# Designing a nanobody against Cgi121

The target is archaeal Cgi121, a subunit of the KEOPS complex.

Target sequence: MTIKIIGGIAEVGDVDEFIKTMSDIARRHSVTIQALDADRTAGAEHLRFAAEKAMRSIREGRNIAEDLGLEILLYASGKRQIERALQMGISPGRNRIAIAIVGNDAERAGKDVMEFVQEAPVLDYNERKKDLIVKTFGITDAEIEAVGEGKIPELVLERVALLDIMK

Starting nanobody: QVQLVESGGGVVQPGRSLRLSCAASGFTSPPSIMGWYRQAPGKQRELVARIYQTIGVINYADSVKGRFTISRDNSKNTMYLQMNSLKPEDTAVYYCAARLGTVMAPSPRHWGQGTQVTVSS

Co-folded model of the target and the binder:
């Protein structure tokens, strides 16, 4: 089972058309594709961890969403409700986008995805993302003080893991 | 147009076996998620067994684990439910369900019309 993470820039005119394009690629390759706003990602590890947690949740029969792609989005966003997790996805216009592809043909699916995404280093945590990530994941000043700003990605992973416990 | 057609239901005595079939047609690609649900009189529809094709996972309801086996023949677009050691409490209408399991947005779940299984004591 392969997990491929892509970070890049996508020009999205119509969100529904973009979703349809990604869904067509997913069906052609028998993979799952999920995308979210890269400004809310704390690195490729964040999405890989979310995908691994989603698959384990399904394997153990404790998943919130039946669709694997939505389960990945729930973990990656730290949200327990599908509607709230979907709000953390893509928007019309220029997107800094993070894409997770899960399946045996993920590498070939990724090549097709790259026809619509200009690869760029958007996945890593950096200081420009701090305010949005802190807001998105409900990270407190006290937590940051306790662990240090360099450990904010680890606090994000903690929020992803906490979704497991709160199910 | 998507269609799911169940077959193999019937009336059997406790302890006997039945095999249900679900033929799928009209999907643009094989559904990544297929499963069996059941609804007994006066009860809510419940999951019996489910296959996640893309990750190779099978889930069973606790009440049927060890007795029921779900399987899928992708070459025939057909899913099966082998039901062994049937009990009166297995009496229900059994529904086949499928979703493409598409990216990013909720995929619709498609249902068959159901097939009656009656286990009479």
């Amino acid at each position: 089972m392969t997990i491929k993470i892509i970070g890049g820039i996508a020009e999205v005119g119509d969100v529904d058309e973009f979703i349809k394009t990604m869904s067509d690629i997913a069906r052609r390759h028998s993979v799952t594709i999920q995308a979210l706003d890269a400004d809310r990602t704390a690195g490729a590890e964040h999405l890989r961890f979310a995908a691994e947690k989603a698959m384990r949740s399904i394997r153990e029969g404790r998943n919130i969403a039946e669709d694997l792609g939505l389960e990945i989005l729930l973990y990656a966003s730290g949200k327990r409700q599908i509607e709230r997790a979907l709000q953390m996805g893509i928007s019309p216009g220029r997107n800094r986008i993070a894409i997770a592809i899960v399946g045996n043909d993920a590498e070939r699916a990724g090549k097709d995805v790259m026809e619509f995404v200009q690869e760029a280093p958007v996945l890593d945590y950096n200081e420009r993302k701090k305010d949005l990530i802190v807001k998105t994941f409900g990270i407190t000043d006290a937590e940051i003080e306790a662990v240090g700003e360099g450990k904010i990605p680890e606090l994000v992973l903690e929020r992803v893991a906490l979704l497991d416990i709160m199910k | 147009q998507v269609q799911l057609v169940e077959s193999g239901g019937g009336v059997v005595q406790p302890g006997r076996s039945l095999r249900l079939s679900c033929a799928a047609s009209g999907f643009t690609s094989p559904p990544s998620i297929m499963g069996w649900y059941r609804q007994a009189p006066g009860k809510q529809r419940e999951l019996v067994a489910r296959i996640y094709q893309t990750i190779g996972v099978i889930n069973y309801a606790d009440s049927v684990k060890g007795r029921f086996t779900i399987s899928r023949d992708n070459s025939k677009n057909t899913m099966y439910l082998q039901m062994n050691s049937l009990k009166p409490e297995d009496t229900a209408v059994y529904y086949c369900a499928a979703r493409l399991g598409t990216v990013m947005a909720p995929s619709p779940r498609h249902w068959g019309q159901g097939t009656q299984v009656t286990v009479s004591s």

Every structure and every effect on binding here is computed rather than measured. Residues are numbered sequentially along each chain, without an antibody numbering scheme.

The starting binder surrounds target E66 with I33, Y37, R50, Y52, R99 and R109. Its CDR2 loop lies against the target helix carrying M55, I58 and R59, while CDR3 stretches from target R27 to a hydrophobic patch around target I19 and I90. Each variant is compared with the parent sequence, meaning the best design so far.

## R99Y

R99 in CDR3 forms salt bridges with target E66 and D67. A colleague thinks R99Y weakens binding. Is that so?

Prediction: Yes, binding is expected to weaken, and R99 stays. Tyrosine only grazes target E66, and binder S107 loses its backbone hydrogen bond to target D67. These acidic residues probably favor a positive partner.

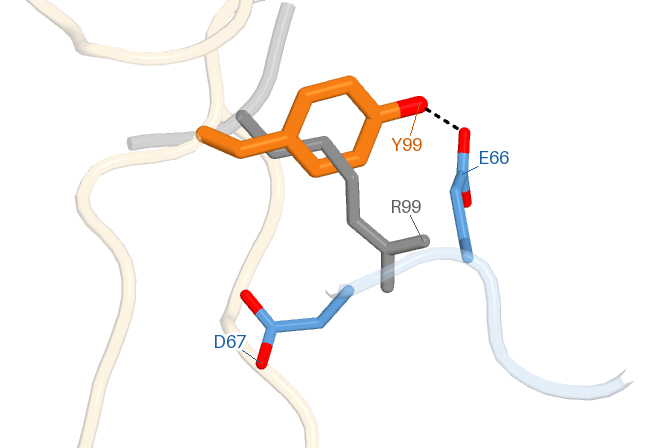
R99Y beside target E66 and D67, with the old side chain gray, the new one orange and target residues blue. Throughout, dashed lines are the polar contacts of just the one model drawn; the text counts only contacts that most of the models share.

## S29G and S107D

S29 in CDR1 rests against target R27, and S107 in CDR3 hydrogen-bonds to target D67. Is the S29G/S107D variant better, worse or tied?

Prediction: About tied, so the parent sequence stands. Neither new residue holds a steady target contact, which suggests that the serine contacts contribute little.

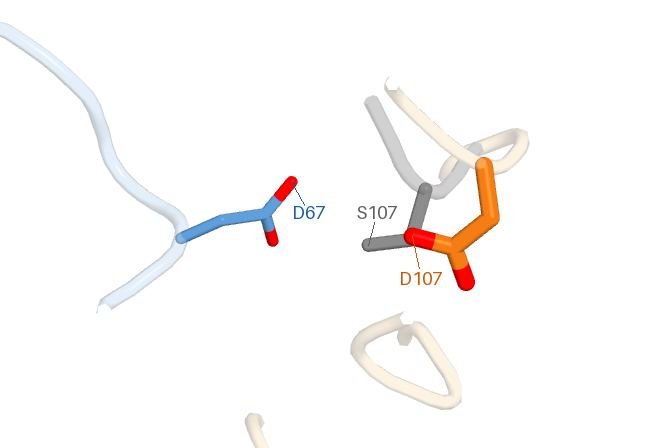
S107D beside target D67.

## T54I and S107G

T54 in CDR2 brushes target M1, S30, T32 and L68, while binder S107 hydrogen-bonds to target D67. Are T54I and S107G together good or bad for binding?

Prediction: Good, and both enter the parent sequence. I54 settles against target S30 and V31. G107 makes no lasting contact, and binder R99 loses its salt bridge to target D67. The added packing may outweigh these losses, though neither replacement is tested alone.

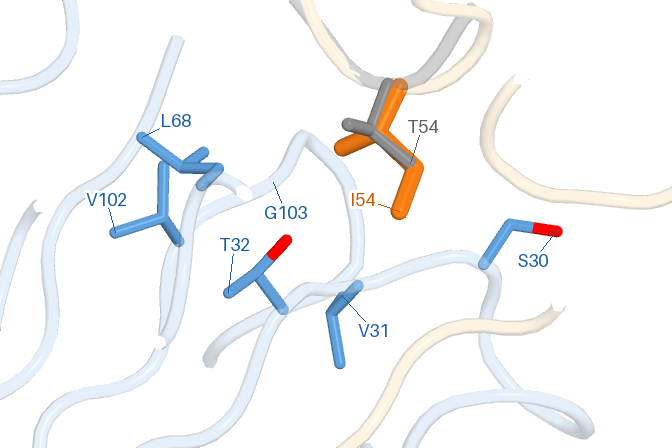
T54I among target S30, V31, T32 and L68.

## M104G

M104 in CDR3 lies against target I19, G89 and I90, and its backbone hydrogen-bonds to target Q34. Suppose M104G is introduced. What happens to binding?

Prediction: It probably weakens, so M104 stays. Glycine keeps the backbone bond but gives up the packing, suggesting that the hydrophobic side chain matters.

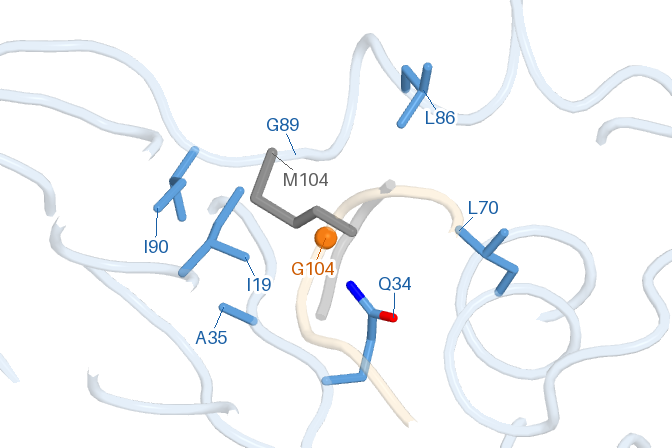
M104G with target I19, Q34, G89 and I90.

## I33T

I33 in CDR1 leans on target E66. Would I33T hurt binding?

Prediction: Yes, it is predicted to hurt, and I33 is kept. Threonine gains a hydrogen bond to target E66, but binder framework residue Y37 loses its own. Another polar group may disturb an already well-supplied network.

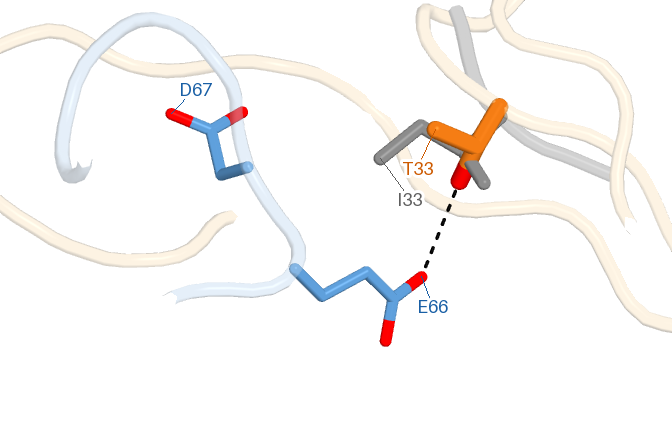
I33T near target E66 and D67.

## Y52L and I54L

In CDR2, Y52 packs against target I58 and E66 and hydrogen-bonds to target N63 and the E66 backbone. Binder I54 touches target S30 and V31. Is the binder improved by Y52L with I54L?

Prediction: It appears not; computed binding is far worse, and both are dropped. The variant cannot be placed reliably on the target, so its contacts offer no explanation. Losing the tyrosine's ring and hydroxyl is a plausible cause, but I54L may contribute.

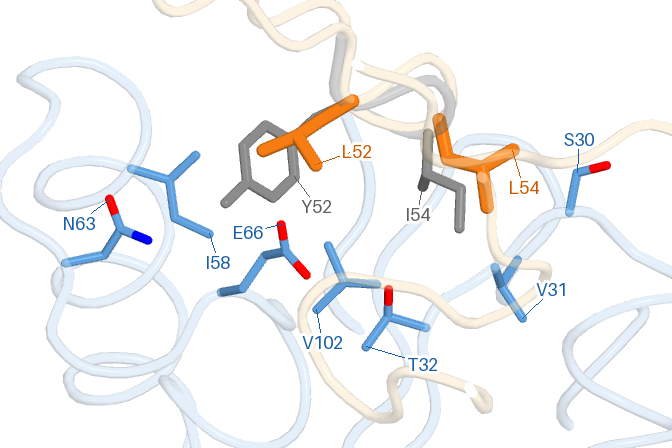
Y52L and I54L laid onto the earlier design's pose, near target S30, V31, I58, N63 and E66.

## G101P

G101 in CDR3 has only glancing contact with target S23, R27 and D67. A colleague expects G101P to bind more poorly than the parent sequence. Do you agree?

Prediction: No, modelled binding is stronger, and P101 is adopted. Proline packs against target R27 and makes a backbone hydrogen bond to it. Its ring may also steady the loop.

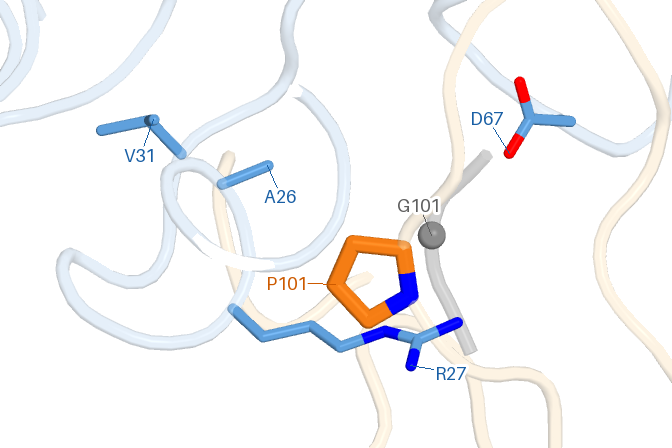
G101P with target A26, R27, V31 and D67.

## M104V

Binder M104 now contacts target I19, A35, G89 and I90, with its backbone bonded to target Q34. Which tag suits M104V: better, worse or tie?

Prediction: Worse, by a large margin, so M104 remains. Valine keeps only the contacts with target I19 and Q34, and binder T102 loses a hydrogen bond to target S23. Hydrophobicity alone seems insufficient, since a short, branched side chain lacks methionine's reach and may fit the loop poorly.

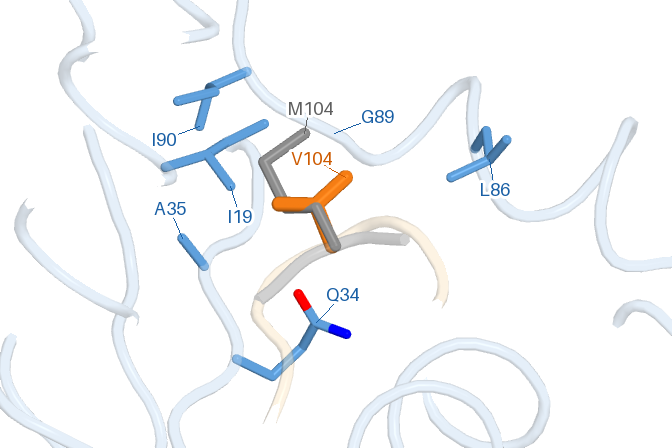
M104V with target I19, Q34, A35, G89 and I90.

## N59M

N59 in CDR2 hydrogen-bonds to the backbone of target I58. Good or bad for binding: N59M?

Prediction: Bad, and N59 is retained. Methionine merely skims target I58, G61 and N63, and binder Y37 loses its bond to target E66. The position likely needs a side chain that can donate a hydrogen bond.

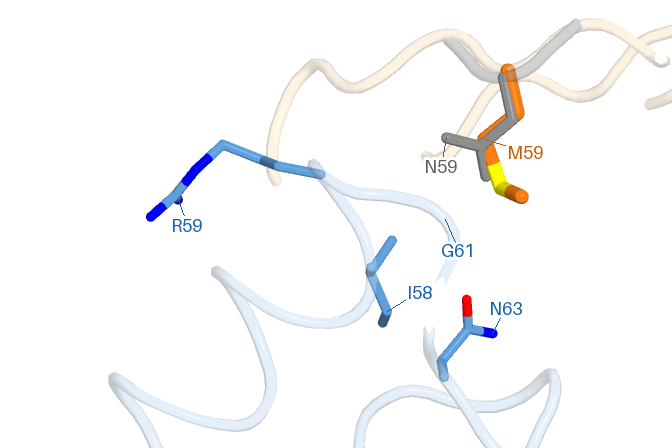
N59M beside target I58, R59, G61 and N63.

## R99K

In the parent sequence, binder R99 forms a salt bridge with target E66. If R99K is introduced, how does binding respond?

Prediction: It likely improves, and K99 is carried forward. Lysine packs against target E66 and pairs with both E66 and D67, while binder G107 gains a backbone hydrogen bond to target D67. Unlike tyrosine, lysine preserves the charge, and its smaller tip may fit better than arginine's.

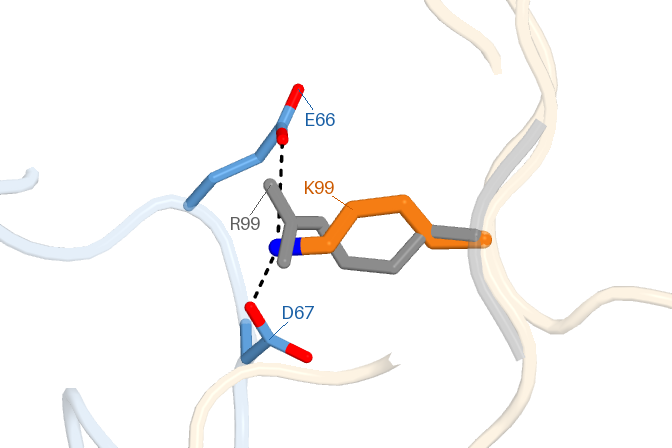
R99K beside target E66 and D67.

## M104G and R109Y

In CDR3, M104 packs against target I19, A35 and G89 and bonds through its backbone to target Q34. Binder R109 forms a salt bridge with target E66. Would M104G with R109Y hurt binding?

Prediction: Yes, it is expected to, and neither is kept. G104 hardly reaches the target, and Y109 trades the salt bridge for a hydrogen bond and packing. Binder I33, T102 and G107 also lose contacts. M104G alone is unfavorable in an earlier parent sequence, so the effect of R109Y remains uncertain.

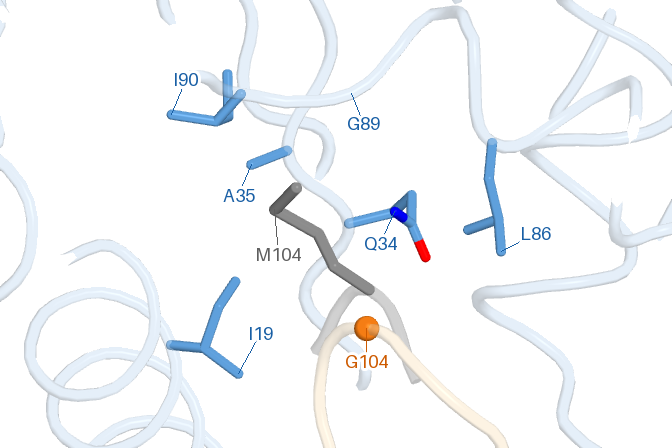
M104G with target I19, Q34, A35 and G89.

## P101R and A105G

In CDR3, P101 sits against target A26 and R27, with a backbone bond to the latter, while A105 grazes target L70 and L86. Do P101R and A105G improve the binder?

Prediction: It appears not; modelled binding worsens greatly, and the parent sequence stands. Both new residues make only faint contact, and binder L100, T102 and M104 lose interactions with target R27, S23 and Q34, respectively. Removing proline while adding glycine may loosen the whole loop, or arginine may simply not fit.

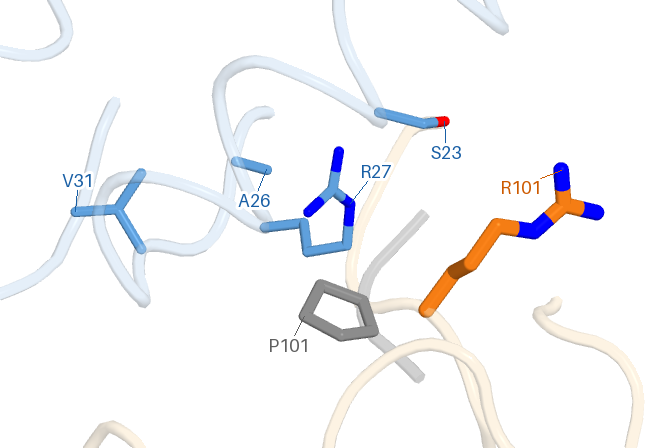
P101R near target S23, A26, R27 and V31.

## I54V and I55V

In CDR2, I54 touches target S30 and V31, and I55 touches target M1, M55 and I58. A colleague suspects that I54V with I55V weakens binding. What is your opinion?

Prediction: The computed result agrees with your colleague, so both isoleucines stay. V54 shifts to target M1, V31 and V102, while V55 retains only target M55. The shorter side chains probably fill this surface less completely.

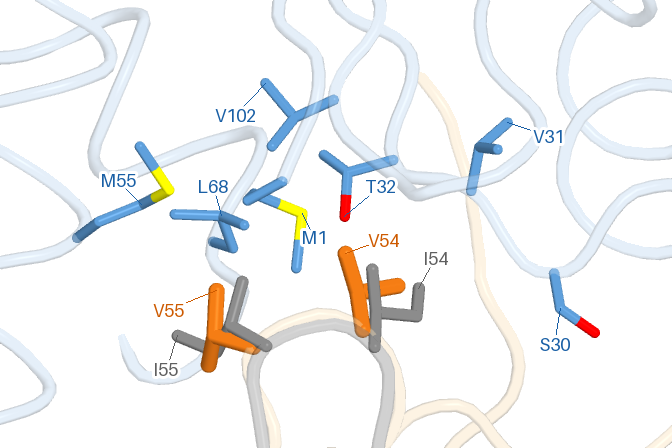
I54V and I55V among target M1, S30, V31, M55 and V102.

## S29F and P101N

Binder S29 touches target R27, and binder P101 contacts target A26 and R27. Is the S29F/P101N variant better, worse or tied?

Prediction: Better, and both are adopted. F29 lies against target R27 and R28. N101 preserves proline's contacts and adds a hydrogen bond to the target V31 backbone. Binder T102 switches its hydrogen bond from target S23 to R27, binder I55 and K99 gain packing, and binder M104 loses its bond to target Q34. Aromatic packing and the new hydrogen bond may both help, but their shares cannot be separated.

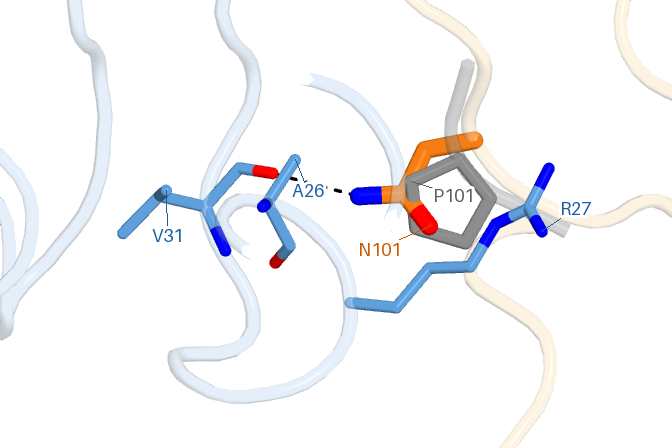
P101N with target A26, R27 and V31.

## I54Q and V57N

In CDR2, I54 rests on target S30 and V31, and V57 on target I58 and R59. Is I54Q with V57N good or bad for binding?

Prediction: Very bad, and neither is kept. Q54 retains its packing and adds hydrogen bonds to target T32 and the V102 backbone. However, N57 loses target I58, and binder I55 loses target L68. The new bonds probably fail to repay the lost hydrophobic contact and the cost of removing water from polar groups.

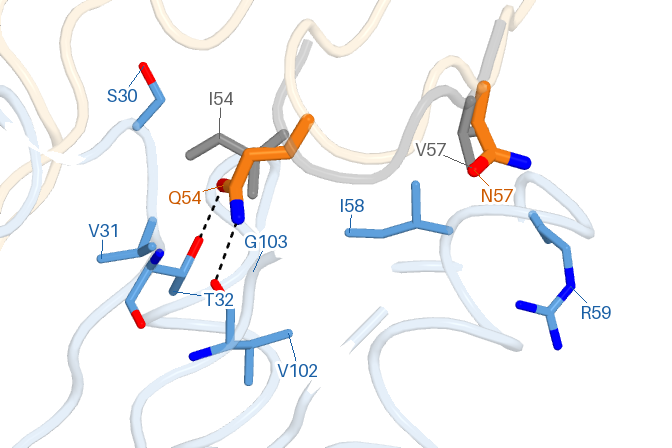
I54Q and V57N among target S30, V31, T32, I58, R59 and V102.

## The final design

The best design carries S29F, T54I, R99K, G101N and S107G. Its predicted binding is far better than that of the starting design, and its interface is modelled with confidence.

Final sequence: QVQLVESGGGVVQPGRSLRLSCAASGFTFPPSIMGWYRQAPGKQRELVARIYQIIGVINYADSVKGRFTISRDNSKNTMYLQMNSLKPEDTAVYYCAAKLNTVMAPGPRHWGQGTQVTVSS

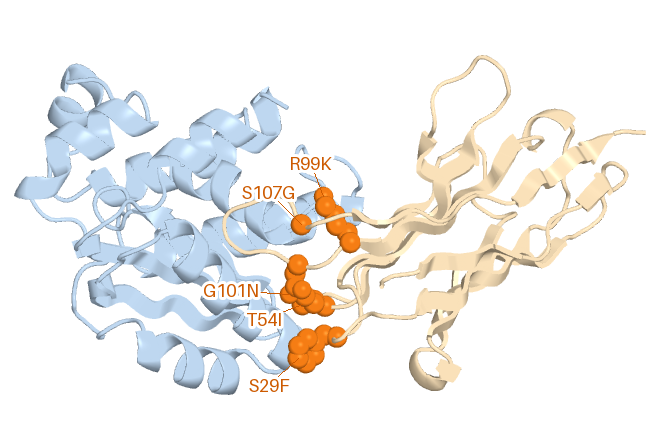
The final complex, with the target pale blue, the binder pale orange and side chains that differ from the start as orange spheres.

## What Cgi121 wants from a binder

Around target E66 and D67, the predictions favor positive charge: lysine at binder position 99, alongside R50 and R109. Binder I33, Y37 and Y52 supply packing and hydrogen bonds there.

In CDR2, they favor hydrophobic I54, I55 and V57, with N59 bonding to the target backbone. In CDR3, they favor a long, flexible methionine at 104 to reach the patch around target I19 and I90. Near target R27, the preferred pairing is an aromatic residue at binder position 29 with asparagine at 101, where proline also beats glycine. Binder position 107 appears to need no side chain.

The predictions argue against removing the charge at binder position 99, shortening 104, making 33 polar or giving up the hydrogen bond at 59. They also disfavor shrinking the CDR2 hydrophobic residues or making them polar, and combining P101R with A105G, although that evidence comes only from paired replacements.